Side-chain substitutions in a minibinder against a bacterial transglutaminase-like N-terminal region

An arginine lay at the heart of the site, on a target strand where both a strand and a helix of the 92-residue minibinder reached it. The target was a bacterial transglutaminase-like N-terminal region. All structures and changes in binding were computed, and none was checked by experiment.

Target sequence: MKKLHFDYCMEIRYSADVSWCCYTIKCIPKDSDRQKISNIKIDMIPETKAEWATDSHGNRYIYGSNEIPHSYFKYHIKGDAECGCATHESASTETEEMIYRHSHGLTVPGERLREYLESIRADMPSFDEKKTLDKAKHIMEKLHEYLVYEKGCTGIDTGAEEAFSIGRGVCQDYSHIMISLLNMSGCSARYVTGLIIGEGESHAWVEVIDDGKWYGLDPTNNILVQDSHIKIGCGRDANECQINRGIMHGGGEQTQDIYVNVSEISPGQSIISRGALF

Starting binder sequence: MSTYDSRWEPEDDDNQDEADVALLLEEFYLLDYAFDQAAYDDGDIDDDEIEAFYEYMKRGIENSPLPEEIREELMEALEEFMEFLRERLEER

Structure prediction before any mutation:
Amino acid sequence: MKKLHFDYCMEIRYSADVSWCCYTIKCIPKDSDRQKISNIKIDMIPETKAEWATDSHGNRYIYGSNEIPHSYFKYHIKGDAECGCATHESASTETEEMIYRHSHGLTVPGERLREYLESIRADMPSFDEKKTLDKAKHIMEKLHEYLVYEKGCTGIDTGAEEAFSIGRGVCQDYSHIMISLLNMSGCSARYVTGLIIGEGESHAWVEVIDDGKWYGLDPTNNILVQDSHIKIGCGRDANECQINRGIMHGGGEQTQDIYVNVSEISPGQSIISRGALF
Amino acid sequence: MSTYDSRWEPEDDDNQDEADVALLLEEFYLLDYAFDQAAYDDGDIDDDEIEAFYEYMKRGIENSPLPEEIREELMEALEEFMEFLRERLEER
């Protein structure tokens, strides 16, 4: 179990004024059995009255719509997360088991993924008799052996079959491929957006239902999700939990910068007034 | 780890109200393709699965910041879609 501090900031600079914009930002982590979120602070530029909403998947988001002329946009969230309070994320429902049972959008398999699953079955005849979590771990291990992490090989709209054929990709690709294989194996699985310890970019992984509970697996790193990950949202594919989605008029050319940092808070180092630290 | 956080796109048409509705409607694209995709395979989707889909979509519509008139139209579309799906299952 770890106490983490997280920081996510998106900045957009425009070469001309934006005359109006509307947006959703699905970047608000919430409590689960595995994580406890606290001390959330959100800053936005231009300053906007936040309208909070929840989507079909239970993702919390900010909706904004305004006519404030601007050439700079910023969304900045920071807070604390106690992670690893449980090994599972949450209890699952029968509705969720049904919704996430079938591939969708970017997780739809093709011939290569179908053949790959058959090769997994041939290599391990007991595969189909395993519990969901054991199937998921095995698939994750196989994908870690096959896929190579490499930026610039895929795009935001690359589907699982195409990414699998390329054999190289980023966490989105790993996750979509894994979900595709899990769904074909009879398992309910979903795409998760979130953060992981370190600095750089946001992260993505997979959750599966096993024995009435959601469990997280990170195929990029070939590990179970426990105390180093902060879940933000979920969907059937990446498009259903897109962190930043916006539409604006004007602005000319734009440059986006995203900064992410997640660090462990050292136990017992909470205040300087502890005399032993001077 | 992720490199694809944002879809932040210009709109040439100067109609903010239309853009707001389009943005918020993106969540409900599920109504257009659940029928044609993985849910269509004969014998692969059953009554419990389409009812789970209904409850999921209904919750999303009810919680949306869309104007009430638009939410009512979405509910009508959802009910019509569910009727179509149920009839399809009965024809097997």

Each variant was compared with its parent, the best design up to that point. With glutamine in place of Trp8, on the binder's strand, computed binding went down sharply. The tryptophan had nestled among target Met10, Ile12, Tyr23 and Phe73 and hydrogen-bonded to Tyr14. The variant could not be placed reliably on the target, suggesting that a smaller, polar side chain could not replace this aromatic anchor.

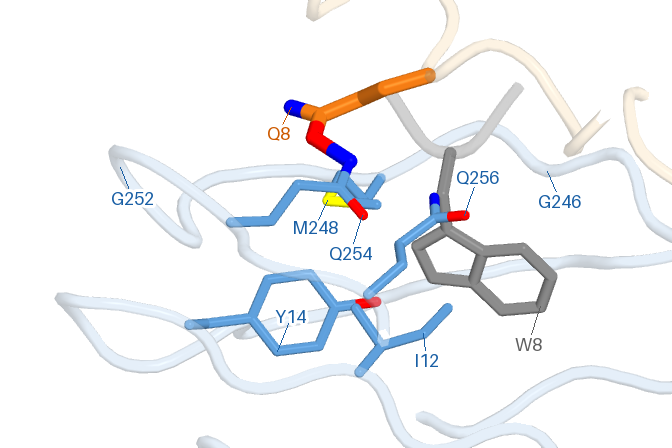
Glutamine in place of Trp8 near target Ile12, Tyr14 and Met248, with the old side chain gray, the new one orange and target residues blue. Dashes in these pictures mark polar contacts in a single prediction; the text follows the consensus of the predictions, so the two can differ.

Histidine in place of Arg7, on the same strand, made the modelled interface deteriorate. Backbone pairing with target Asn244 and Gly246 survived, but the salt bridge to Asp157, the hydrogen bond to Asn239 and packing against Ile156 disappeared. Histidine probably lacked the necessary reach and charge.

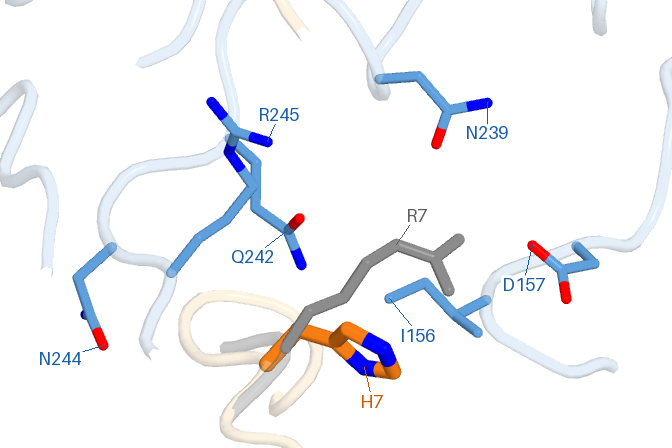
Histidine in place of Arg7, with target Ile156, Asp157 and Asn239.

Leucine in place of Tyr56, in the second helix, left computed binding about level. The tyrosine had hydrogen-bonded to target Ser56, His57 and Tyr100, whereas leucine only grazed Ser56 and Ile99. Binder Glu27 also exchanged its hydrogen bonds to target Ser56 for a salt bridge with Lys26. The lost bonds were apparently dispensable or compensated.

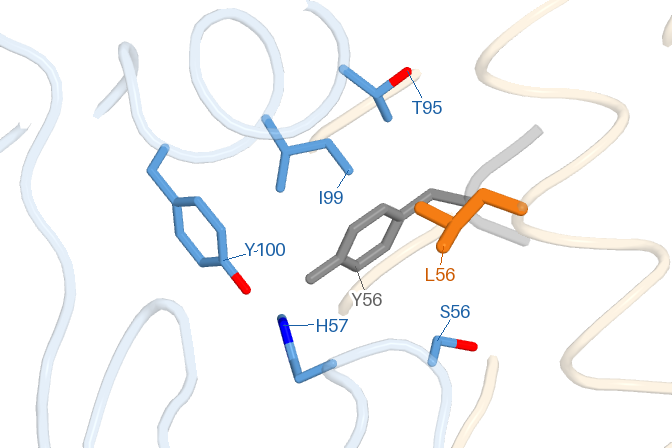
Leucine in place of Tyr56, with target Ser56, His57, Ile99 and Tyr100.

With valine in place of Glu11, in the loop after the strand, the modelled interface improved. Both residues lay against target Trp20 and Ile247 and paired with the Met248 backbone. A compact nonpolar side chain plausibly suited these hydrophobic neighbours better than a carboxylate, even though hydrogen bonds to target Trp20 and Ser65 were lost elsewhere. This variant became the parent.

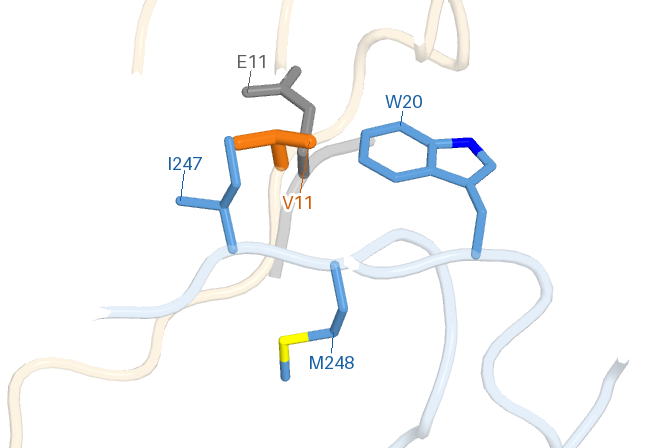
Valine in place of Glu11, with target Trp20, Ile247 and Met248.

The next variant combined arginine in place of Asp20, glycine in place of Asn63 and lysine in place of Arg88, and computed binding went up. In the first helix, Arg20 traded a hydrogen bond with target Tyr63 for one with Ser65 and a salt bridge to Glu67. In the second, Gly63 formed a backbone hydrogen bond with target Thr54, which asparagine had only brushed. Position 88, in the third helix, had no lasting contact either way. The first two substitutions were the likelier contributors, though neither was isolated, and all three were carried forward.

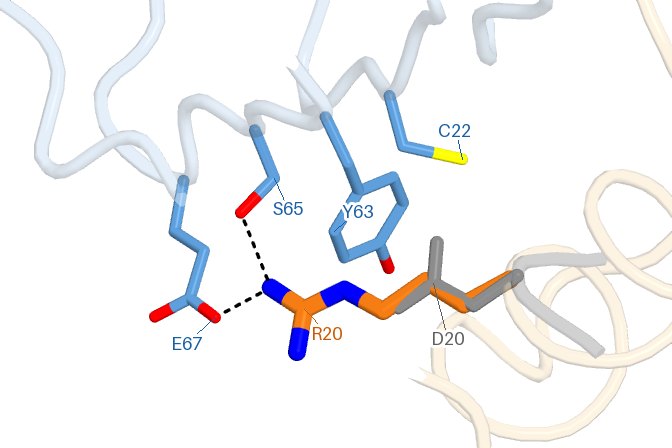
Arginine in place of Asp20, with target Cys22, Tyr63, Ser65 and Glu67.

Arginine in place of Gln16, in the first helix, left the modelled interface comparable to the new parent's. It kept the packing against target Trp20 and Glu67 and added a salt bridge to the latter. That bridge may have offered little because binder Arg20 already engaged the same carboxylate. The substitution was not retained.

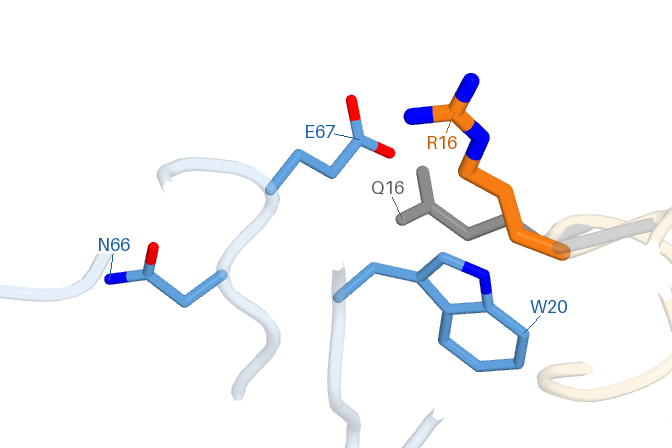
Arginine in place of Gln16, with target Trp20, Asn66 and Glu67.

With isoleucine in place of Glu27, glutamine in place of Arg59 and isoleucine in place of Met82, computed binding went down steeply. Ile27, in the first helix, rested against target Tyr61 and removed a close approach of like charges at Asp55. However, the hydrogen bonds from binder Glu27 and Arg59 to target Ser56 vanished, while position 82 still made no steady contact. Loosening both helices from this target loop may have been costly, but no single substitution could be blamed.

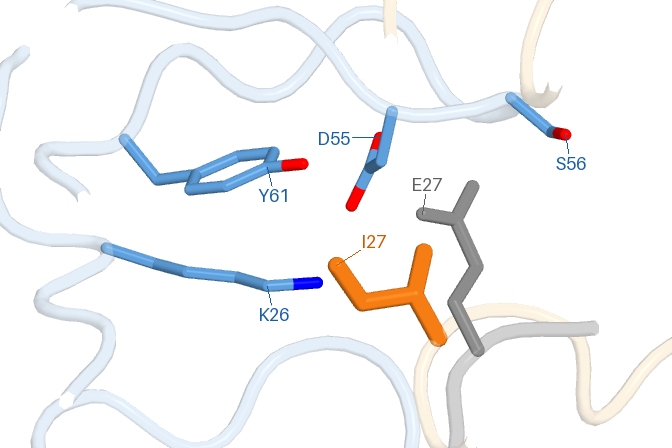
Isoleucine in place of Glu27, with target Lys26, Asp55, Ser56 and Tyr61.

Aspartate in place of Arg7, arginine in place of Glu9 and glutamine in place of Arg59 together made the modelled interface deteriorate. The strand kept its backbone pairing, but position 7 lost its salt bridge to target Asp157. Position 9, formerly bridged to the target's central arginine, Arg245, now set a positive charge beside it. Since Gln59 still bonded to the backbone of target Ser56, the reversed charges were the more plausible cause.

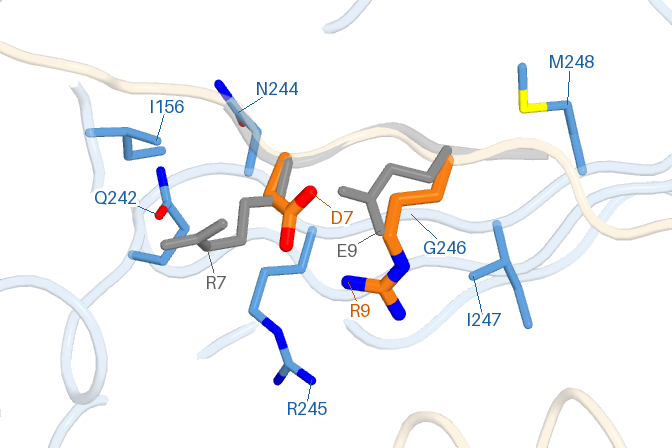
Aspartate in place of Arg7 and arginine in place of Glu9, with target Gln242, Arg245 and Ile247.

A variant carrying serine in place of Asp13, glycine in place of Leu23 and phenylalanine in place of Tyr56 saw computed binding go down greatly. Loop position 13 remained at the fringe of the interface, and Phe56 still met target Ser56, His57 and Ile99, though no longer Thr95 or Tyr100. Binder Leu23 had pressed against target Cys22, Tyr23, Arg245 and Ile247, and glycine gave up nearly all of this. The resulting gap, with glycine's tendency to destabilize helices, was the likeliest explanation, although it was not tested alone.

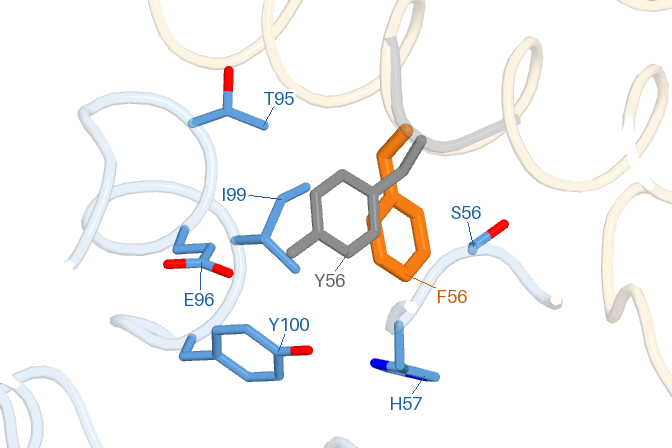
Phenylalanine in place of Tyr56, with target His57, Thr95, Ile99 and Tyr100.

With leucine in place of Gln16, computed binding was essentially unchanged, and the parent was kept. Leucine lay against target Trp20 and Glu67 and also reached Cys22. Polar, charged and nonpolar residues had thus fared alike, suggesting a tolerant position.

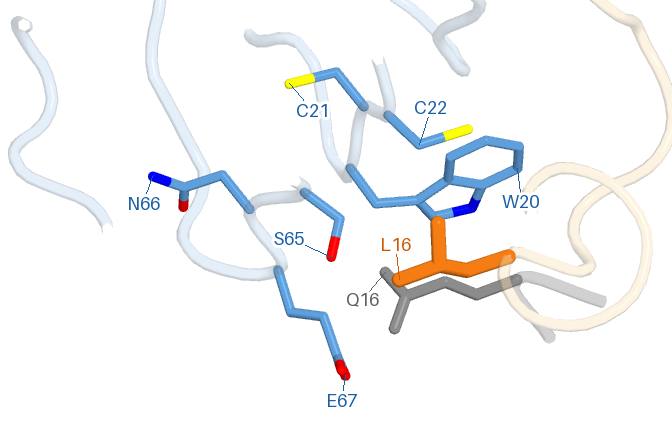
Leucine in place of Gln16, with target Trp20, Cys22 and Glu67.

When aspartate in place of Glu9 was combined with isoleucine in place of Leu23 and glycine in place of Ala52, the modelled interface deteriorated severely. Asp9 retained the bridge to target Arg245, and Ile23 retained leucine's partners. Ala52 had fitted against target Thr95, Met98 and Ile99, whereas glycine merely skimmed Thr95. Binder Glu27 also lost its hold on target Asp55 and Ser56. Poorer packing and a more flexible second helix may have contributed, but the conservative substitutions could not be cleared.

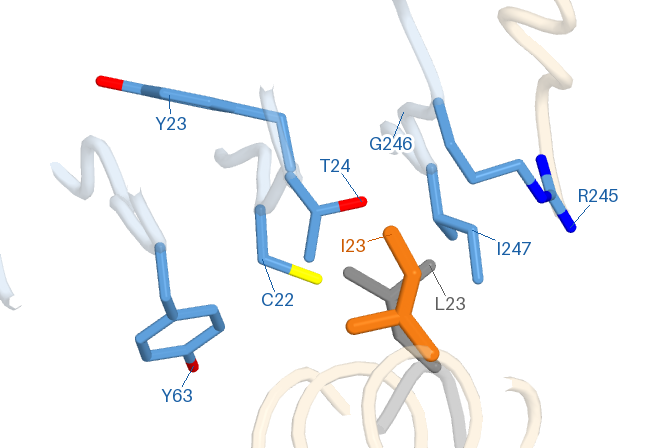
Isoleucine in place of Leu23, with target Cys22, Tyr23, Arg245 and Ile247.

Arginine in place of Thr3, in the amino-terminal loop, left computed binding much as it was and was not adopted. Threonine had touched target Cys171 and His203 and hydrogen-bonded to Ser202, while arginine found no stable partner. Those contacts seemed to matter little, or were offset by a new bond from the binder's Met1 backbone to target Glu201.

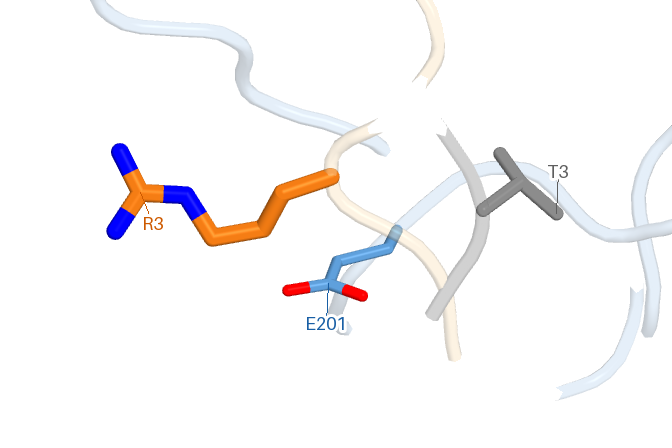
Arginine in place of Thr3, with target Glu201 and the old binder superimposed on the new pose.

With arginine in place of Ser2, alanine in place of Tyr4 and alanine in place of Tyr56, computed binding went down. Arg2 gained a salt bridge to target Asp157, but Ala4 lost tyrosine's hydrogen bonds to Thr154 and its packing along Gly155, Ile156, Val170 and Gln172. Ala56 kept only a backbone hydrogen bond to target Ser56. Removing both rings probably outweighed the new charge pair.

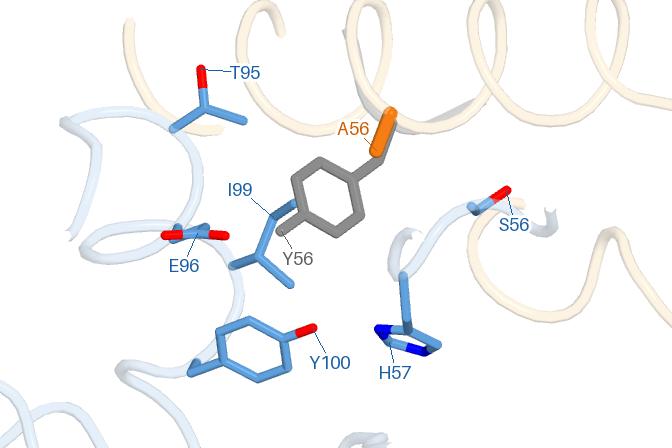
Alanine in place of Tyr56, with target Ser56, His57, Ile99 and Tyr100.

Phenylalanine in place of Tyr4, tyrosine in place of Ser6 and methionine in place of Leu24 made the modelled interface deteriorate. Phe4 preserved the ring packing but lost the hydrogen bonds to target Thr154. On the strand, Tyr6 gained packing against target Asn244, Gln256 and Ile258 but lost serine's hydrogen bond to Asn244. In the first helix, Met24 reached target Tyr61 as well as Tyr63, while binder Glu27 shifted from target Ser56 to Lys26. The added packing apparently failed to repay the lost polar contacts.

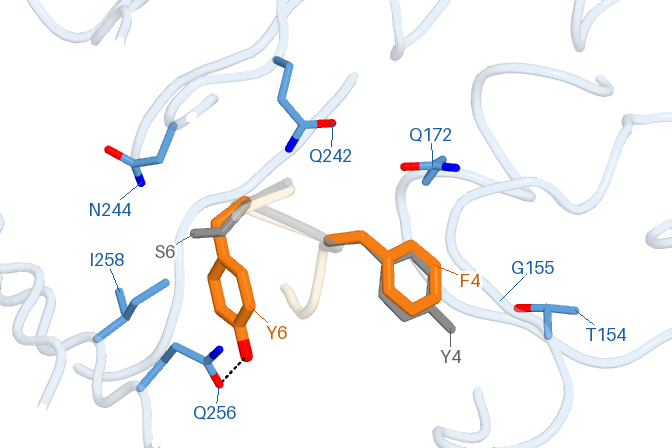
Phenylalanine in place of Tyr4 and tyrosine in place of Ser6, with target Thr154, Asn244, Gln256 and Ile258.

The best design overall carried Val11, Arg20, Gly63 and Lys88. Its interface was modelled with confidence, and its predicted binding exceeded that of the starting design.

Final binder sequence: MSTYDSRWEPVDDDNQDEARVALLLEEFYLLDYAFDQAAYDDGDIDDDEIEAFYEYMKRGIEGSPLPEEIREELMEALEEFMEFLREKLEER

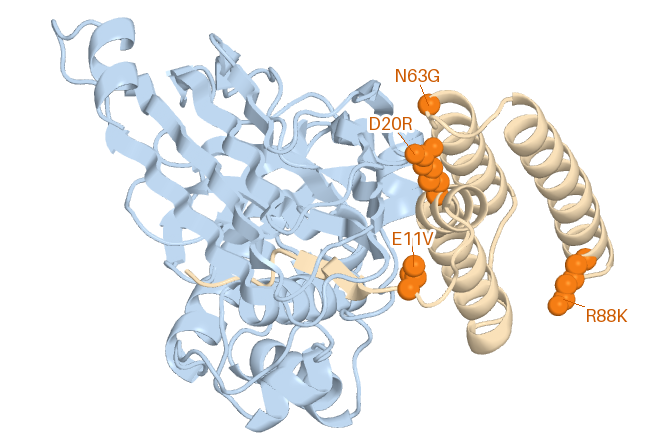
The whole final complex, with the target pale blue, the binder pale orange and side chains differing from the start as orange spheres.

Taken together, the predictions favored a binder strand paired with target Asn244 to Met248, bearing tryptophan at position 8 for the hydrophobic pocket and arginine at 7 for target Asp157. They preferred nonpolar valine to glutamate at 11, beside target Trp20 and Ile247. Combined substitutions pointed less firmly to tyrosine at binder position 4, a small polar residue at 6, an acid at 9 facing target Arg245, leucine at 23 and alanine at 52. They also supported arginine at 20 together with glycine at 63, and hydrogen-bonding side chains at 27 and 59 near target Ser56. Binder positions 3 and 16 tolerated change, and 56 accepted leucine. The models disfavored reversing the strand's charges, stripping away aromatic rings and replacing packed helical side chains with glycine, and an extra contact did not by itself raise predicted binding.